An arginine stands on a β-strand surface of the DUF2845 domain-containing protein from Gammaproteobacteria, a positive charge among mostly acidic and nonpolar neighbours. Its tip can pair with a carboxylate, while its long stem offers a surface for hydrophobic packing. This protein is the target, and the binder is a nanobody of 118 residues. Every structure and every change in binding described here is a computational prediction, not a measurement.

The target sequence, which may be one domain of the protein: MKTLPCLFAATLLLASTANANTFRCESKLVSVGDRTVEVQRKCGEPASRNFIGYSETTSGRQEMQVEEWVYGPNNGMYHYLRFVGGRLSEIDSQRN

The starting nanobody: EVQLVESGGGLVQPGGSLTLSCAASGSISSFYMIAWYRQAPGKKRELVAGIFSDGLKIYMDSVKGRFTISRDNAKNSVYLQMNSLRAEDTAVYYCAARDRRNLARDYWGQGTLVTVSS

In silico complex, binder last:
């Protein structure tokens, strides 16, 4: 008797992690790890951008600037994109 | 409603240290960001240090390496350890908590005065 490959019946579980780290702007997706220029090419100019400070680096090699971009509202949703060192680190989507 | 109360301000000599405390009346573990701001006379209020819900810490350029923000969720408190203080650090320091990215949900303390003078 063969055990089911439940690990990929558990692919139900994997969907939650991938979708939490992306957001769609029209037909294009941005993902955690994308650079600022790629996000701007895909999604256009954000409604606002703010420099908010420098991150505490664990390696100490290079200063990591932290920015926040806001997209929306789109259908009442605002999308807050946090960039650390020019790379998208967090996407937080909230209905106001 | 969350109330924030700052303490620990005072007069200190250049090169000295202070620890500011921000005590919250409720849970702080879910706030998007808790931060220290400061405002010197005649200046705009500016972010000094912040801690996000995921633990990322940020600092303004002039304080990195000298100030350390920390959070104790069990005590509903946030701290700012200020070392190597300089005259330009003189300001009223405010604790602020942002519940969501919506600015209408920001909570502010009354402020604590820090004076760095010889």
């Amino acid at each position: 008797m063969k055990t089911l490959p439940c690990l990929f019946a558990a692919t139900l579980l994997l969907a939650s992690t991938a979708n939490a780290n992306t957001f769609r702007c029209e037909s294009k997706l941005v993902s955690v790890g994308d650079r600022t220029v790629e996000v701007q090419r895909k999604c256009g100019e954000p409604a606002s951008r703010n420099f908010i400070g420098y991150s505490e680096t664990t390696s100490g090699r290079q200063e990591m600037q932290v920015e926040e971009w806001v997209y929306g509202p789109n259908n009442g949703m605002y999308h807050y994109l946090r960039f650390v060192g020019g790379r998208l680190s967090e996407i937080d989507s909230q209905r106001n | 409603e969350v109330q924030l109360v700052e303490s620990g301000g005072g007069l200190v000599q250049p090169g000295g240290s202070l620890t500011l405390s921000c005590a919250a009346s409720g849970s702080i573990s879910s706030f998007y960001m808790i931060a220290w701001y400061r405002q010197a006379p005649g200046k705009k209020r500016e972010l000094v240090a912040g801690i996000f819900s995921d633990g990322l810490k940020i600092y303004m350029d002039s304080v990195k390496g000298r100030f350390t923000i920390s959070r104790d969720n069990a005590k509903n408190s946030v701290y700012l350890q200020m070392n190597s203080l300089r005259a330009e650090d003189t300001a009223v320091y405010y604790c602020a908590a942002r519940d969501r990215r919506n600015l209408a949900r920001d909570y502010w303390g009354q402020g604590t005065l820090v004076t760095v003078s010889s």

Residues are numbered sequentially along each chain, without an antibody numbering scheme, which makes the arginine R82. The starting nanobody meets it with CDR2: F52 and L56 lie against it, and D54 forms a salt bridge to it while sitting close to the like-charged target E90. Binder I58 rests on target I52, Y54 and V66, and binder Y59 makes a backbone-to-backbone hydrogen bond with target Y54. In CDR1, Y32 hydrogen-bonds to target E68, and framework residues L47, D61 and K64 extend the contact over target I52, Y54 and E63. Each trial makes a mutation in the current lead, the best design up to that point.

Trial 1 makes the mutation R100->K in CDR3, and predicted binding is essentially unchanged. The arginine only grazes target Q94, whereas the lysine forms salt bridges with target E90 and D92 and a backbone hydrogen bond to Q94. Binder R98 and L103 also gain contacts, while Y32 loses its hydrogen bond to target E68. The contacts alone do not explain why these gains bring no advantage. The starting design remains the current lead.

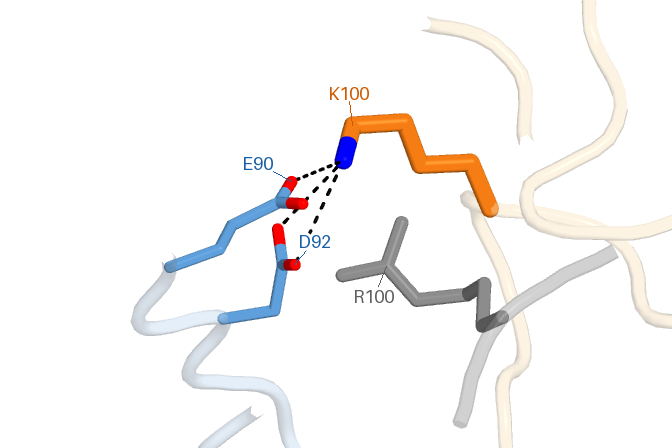
R100->K with target E90 and D92, the old binder laid onto the new pose; the old side chain is gray, the new one orange and the target residues blue. Dashes in these pictures mark polar contacts in a single prediction; the text goes by what most predictions agree on, which may be fewer bonds.

Trial 2, I58->V in CDR2, is predicted to bind far better. Valine touches the same target residues as isoleucine, I52, Y54 and V66, and nearby binder L56 now reaches V66 too. Both side chains are nonpolar and β-branched, but valine is one carbon smaller, which may let CDR2 settle closer to the strands. This variant becomes the current lead.

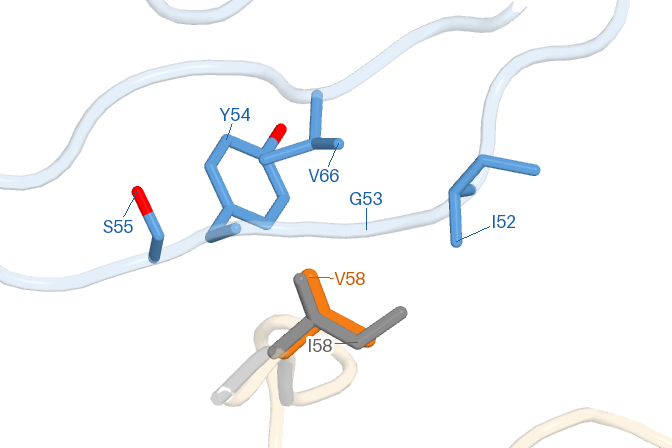
I58->V with target I52, G53, Y54, S55 and V66.

In trial 3, R101->T in CDR3 scores below the current lead. The arginine lies against target Q94, but threonine finds no lasting contact, and neighbouring binder R100 loses a salt bridge to target E68. Part of the cost may therefore be indirect, through a shift in the loop. R101 stays.

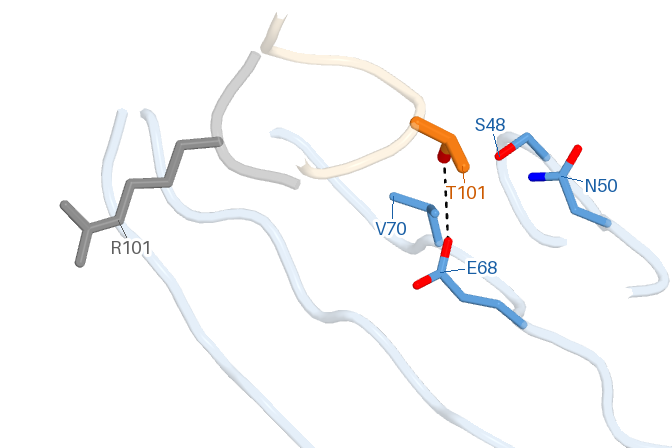
R101->T with target S48, N50, E68 and V70, the old binder laid onto the new pose.

With D54->Y in CDR2, trial 4, predicted binding is much weaker, and the mutation is dropped. Aspartate pairs with target R82, and a bulky, neutral tyrosine cannot replace that salt bridge. The variant cannot be placed reliably on the target, so the lost charge pair is a likely cause inferred from the old contacts alone.

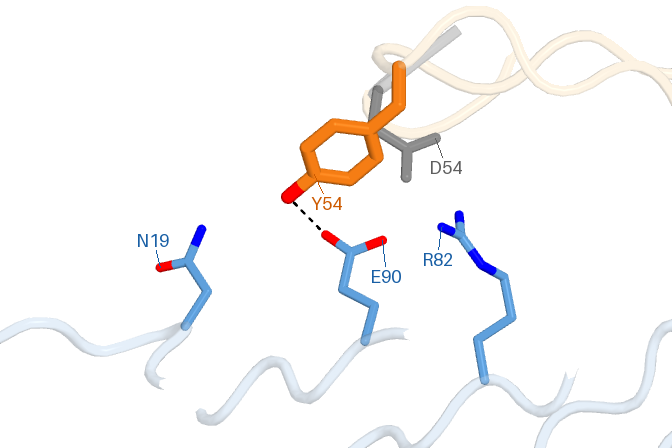
D54->Y with target N19, R82 and E90.

Trial 5 introduces L56->W, also in CDR2, and ranks far lower. In the current lead, leucine lies against target V66 and R82. No dependable binding arrangement emerges for tryptophan, whose rigid double ring is probably too large for this spot.

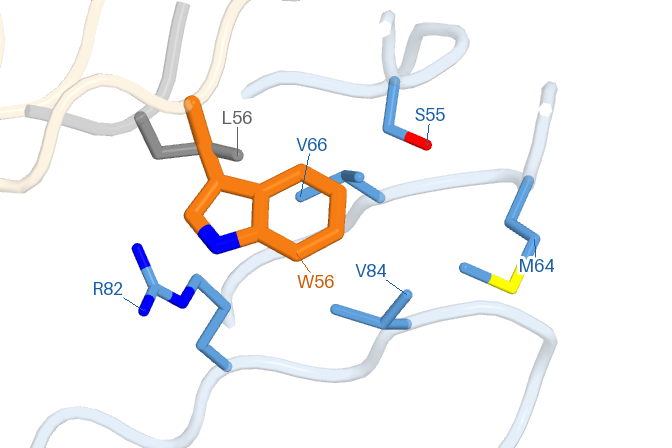
L56->W with target S55, M64, V66, R82 and V84.

L56->E, in trial 6, is predicted to be very harmful. A glutamate near target R82 could in principle form a salt bridge, but the modelled complex is too uncertain to show one. A plausible reading is that the position needs nonpolar contact with target V66, where a carboxylate would be costly to bury.

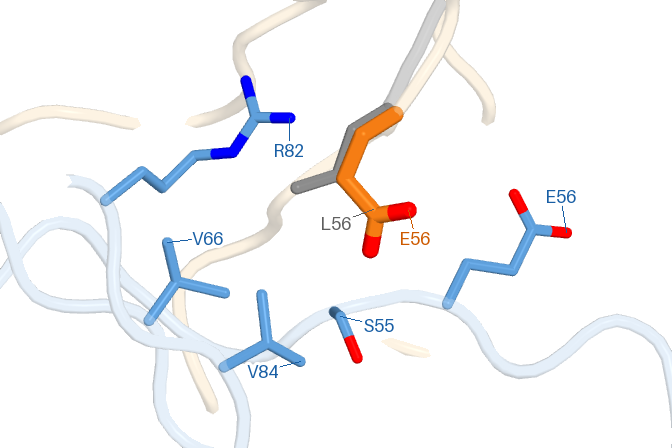
L56->E with target S55, E56, V66, R82 and V84.

Trial 7 tests L56->Y, which scores far below the current lead. Leucine's contacts with target V66 and R82 again give way to an unreliable placement. As with tryptophan, a long, flat side chain seems a poor substitute for a compact aliphatic one, and L56 is retained.

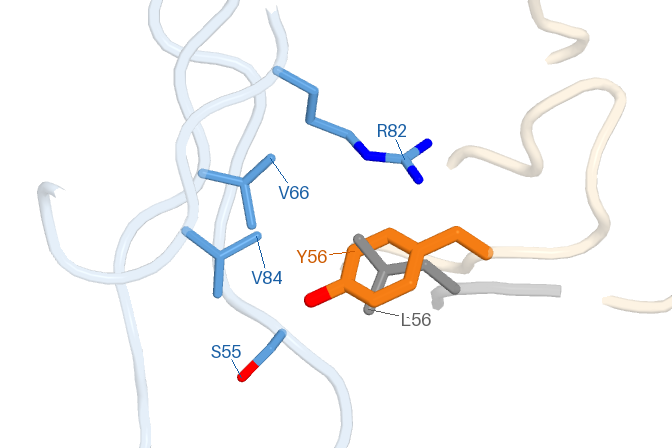
L56->Y with target S55, V66, R82 and V84.

In trial 8, the CDR3 variant R100->L is predicted to bind worse and is set aside. In the current lead, unlike the starting design, R100 forms salt bridges with target E68, E90 and D92 and leans on Y80. Leucine makes only a backbone hydrogen bond to target Q94. Since lysine is tolerated in trial 1, the feature that matters is probably a positive charge facing this acidic patch.

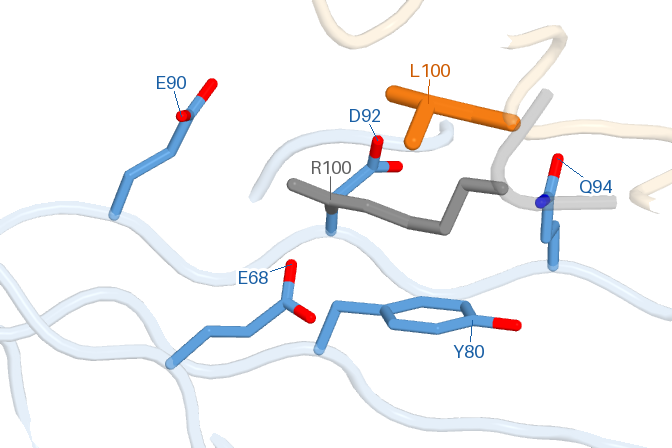
R100->L with target E68, Y80, E90, D92 and Q94.

Trial 9 makes L56->F, and predicted binding is weaker. Phenylalanine keeps leucine's contacts with target V66 and R82 and adds S55 and V84, but binder L47 and F52 both come away from target I52. The ring appears to gain local contact at the expense of the wider fit, so the current lead stands.

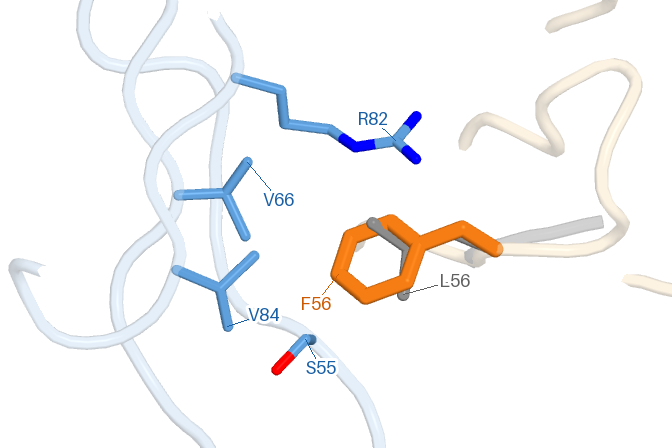
L56->F with target S55, V66, R82 and V84.

V58->M, the CDR2 mutation of trial 10, ranks much lower. Valine sits against target I52, Y54 and V66, while the methionine variant has no trustworthy position on the target. With isoleucine also well behind valine, the site seems to have room only for a short side chain. V58 stays.

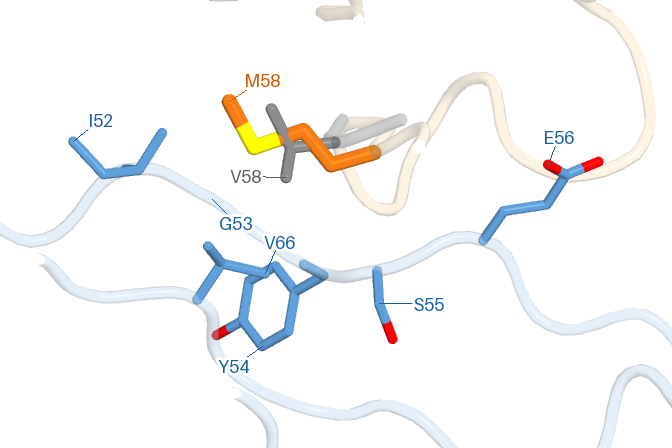
V58->M with target I52, G53, Y54, S55, E56 and V66.

Trial 11, L56->Q, is predicted to be harmful. Where leucine rests on target V66 and R82, glutamine merely brushes them, along with S55 and V84. Binder F52 loses target I52 and binder R100 loses target E68 and Y80, although L103 gains contact with target Q94. Leucine thus outranks aromatic, charged and polar replacements, which suggests that both its size and its nonpolar character count. It is kept.

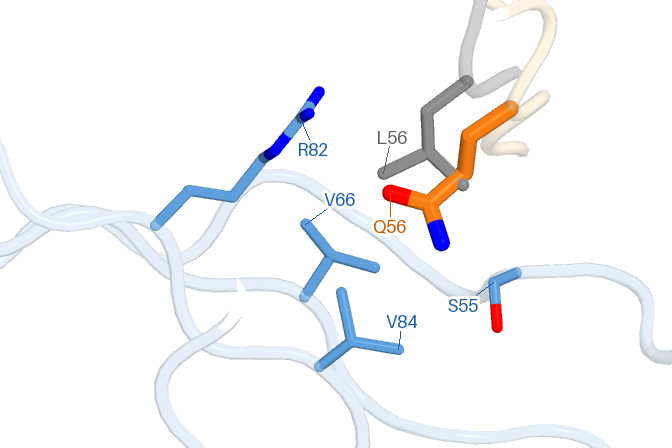
L56->Q with target S55, V66, R82 and V84.

Trial 12 makes Y32->K in CDR1, and predicted binding is stronger. Tyrosine lies against target E68 and hydrogen-bonds to it, whereas lysine forms salt bridges with target E90 and D92. CDR3 adjusts as well: R100 gives up its salt bridge to target E68 and its packing against Y80 and D92, while binder L103 settles onto target D92 and Q94, with a backbone hydrogen bond to the latter. An added positive charge plausibly suits this cluster of carboxylates. The variant, carrying V58 and K32, becomes the current lead.

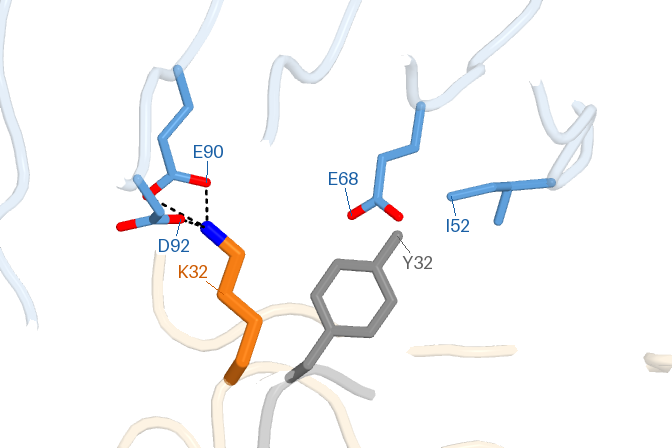
Y32->K with target I52, E68, E90 and D92.

In trial 13, Y59->K in CDR2 ranks about level with the current lead. Lysine preserves the backbone hydrogen bond to target Y54 and the contact with target E56, and adds a salt bridge to E56. Binder K57 also gains a backbone hydrogen bond with that glutamate. The new bonds may do little more than repay the cost of displacing water, and the mutation is not carried forward.

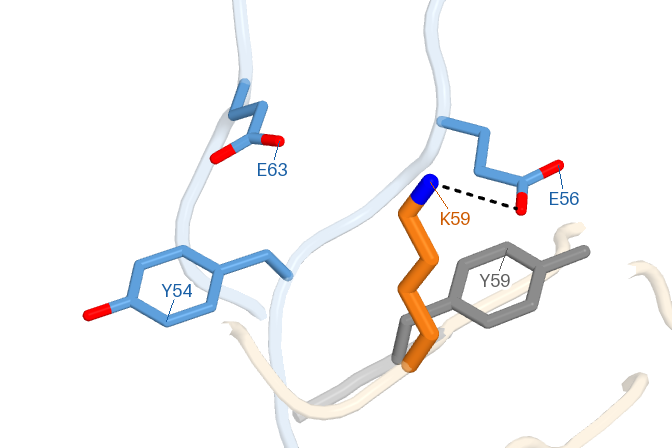
Y59->K with target Y54, E56 and E63.

R101->D in CDR3, trial 14, is predicted to be harmless, though no improvement. In the current lead, the arginine only skims target T17 and Q94, and aspartate likewise just skims Q94. So loose a contact probably explains why the charge can be reversed. The loss with threonine in trial 3 comes in a different background, where R101 sits more firmly on the target. The current lead is unchanged.

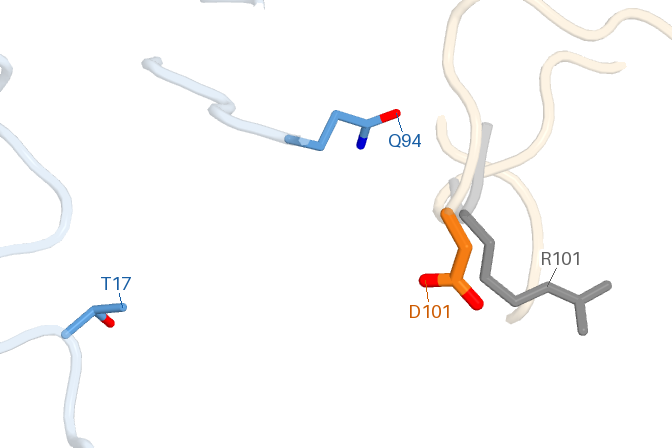
R101->D with target T17 and Q94.

Trial 15 introduces Y59->H, which scores above the current lead. Histidine keeps tyrosine's backbone hydrogen bond to target Y54 and its contact with E56, and now also packs against Y54. Binder K57 gains a backbone hydrogen bond to target S55. The smaller ring may fit more snugly along this strand, supplying a contact with Y54 that neither tyrosine nor lysine makes. H59 joins V58 and K32 in the current lead.

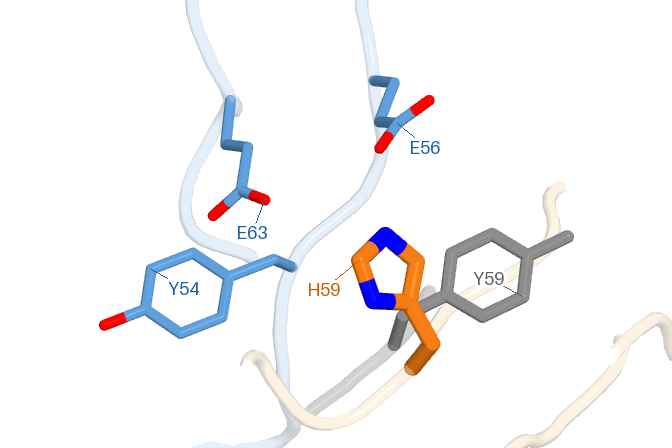
Y59->H with target Y54, E56 and E63.

With I34->M in CDR1, trial 16, predicted binding stays about the same. Neither side chain holds a steady contact with the target, and the only gain is elsewhere, between binder V58 and target I52. The position appears to lie outside the interface, and I34 is retained.

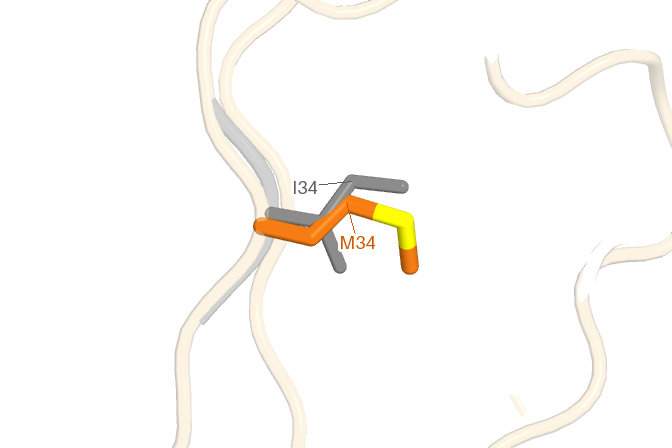
I34->M, with no target residue close enough to be drawn.

Trial 17, F52->M in CDR2, is predicted to bind far worse. The phenyl ring spans target I52, V66 and R82, whereas methionine makes only glancing contact with I52 and R82. Other contacts are reshuffled: binder V58 trades target Y54 for I52, and binder R100 replaces R98 at target E68, gaining Y80 but losing its backbone bond to Q94. A broad, rigid ring seems to steady the centre of the interface in a way that a flexible chain cannot. F52 stays.

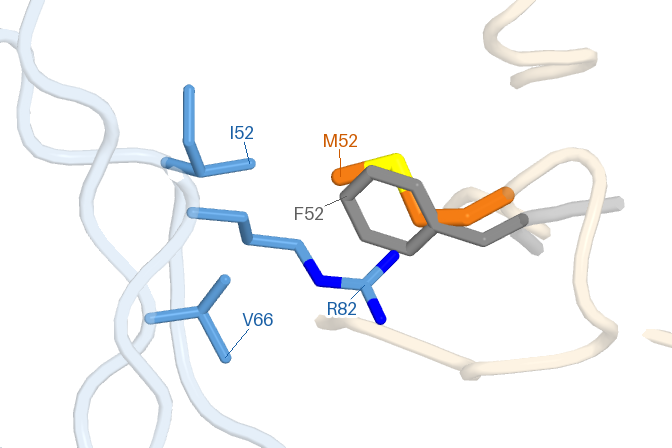
F52->M with target I52, V66 and R82.

Trial 18 repeats D54->Y, now alongside K32 and H59, and it ranks far below the current lead. This time the contacts can be read. Tyrosine lies against target E90 and hydrogen-bonds to it, removing the like-charge pairing of aspartate with E90 but also the salt bridge to target R82. That arginine is left near the positive charges of binder K32 and R98 and loses contact with binder L56, while F52 leaves target V66. Pairing with R82 appears to be worth much more than avoiding E90, and D54 is kept.

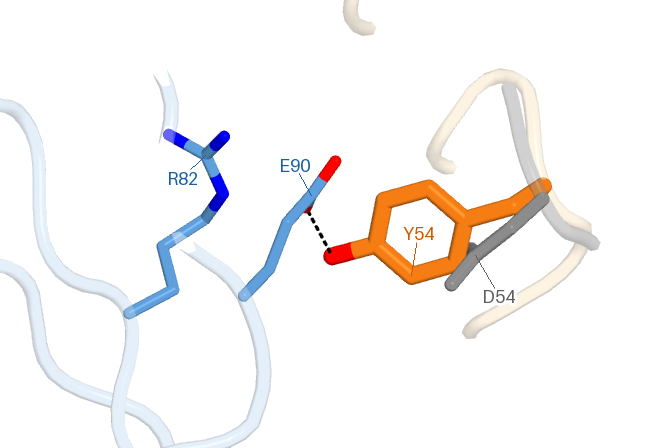
D54->Y with target R82 and E90.

The best design overall is the one from trial 15, Y32->K/I58->V/Y59->H. It is predicted to bind far better than the starting nanobody, and its interface is modelled with confidence.

Its sequence: EVQLVESGGGLVQPGGSLTLSCAASGSISSFKMIAWYRQAPGKKRELVAGIFSDGLKVHMDSVKGRFTISRDNAKNSVYLQMNSLRAEDTAVYYCAARDRRNLARDYWGQGTLVTVSS

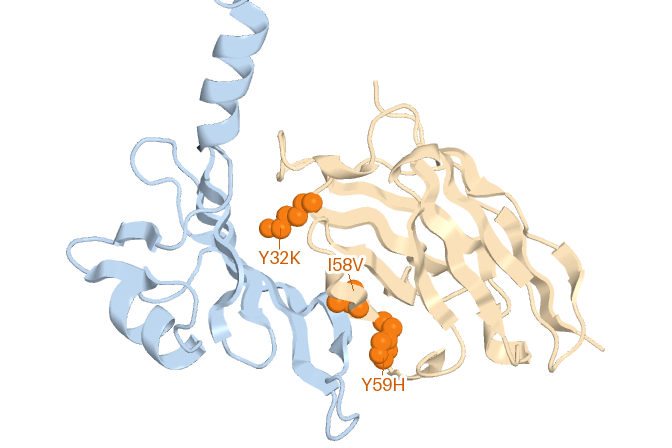
The whole final complex, with the target in pale blue, the binder in pale orange and the side chains that differ from the start as orange spheres.

The predictions favor a binder that fits closely around target R82 and the nonpolar patch of I52, Y54 and V66. CDR2 carries this part of the interface, with an aromatic F52, an acidic D54 to pair with the arginine, an aliphatic L56 and a short, branched V58. Beside them, binder position 59 bonds through its backbone to target Y54, and histidine ranks highest of the side chains tried there. The target's acidic patch of E68, E90 and D92 is best met by positive charge, supplied in the final design by K32, R98 and R100. Binder L103, L47 and K64 add contacts around these regions, although no trial tests them.

The changes to avoid, by the same predictions, are aromatic or polar side chains at binder position 56, longer ones at 58, and loss of the ring at 52, the carboxylate at 54 or the positive charge at 100. Position 34 accepts methionine, and position 101 gives mixed results. On this surface, additional contacts do not by themselves raise predicted binding; the favored side chains match the space available over the nonpolar patch and complement the charges beside it.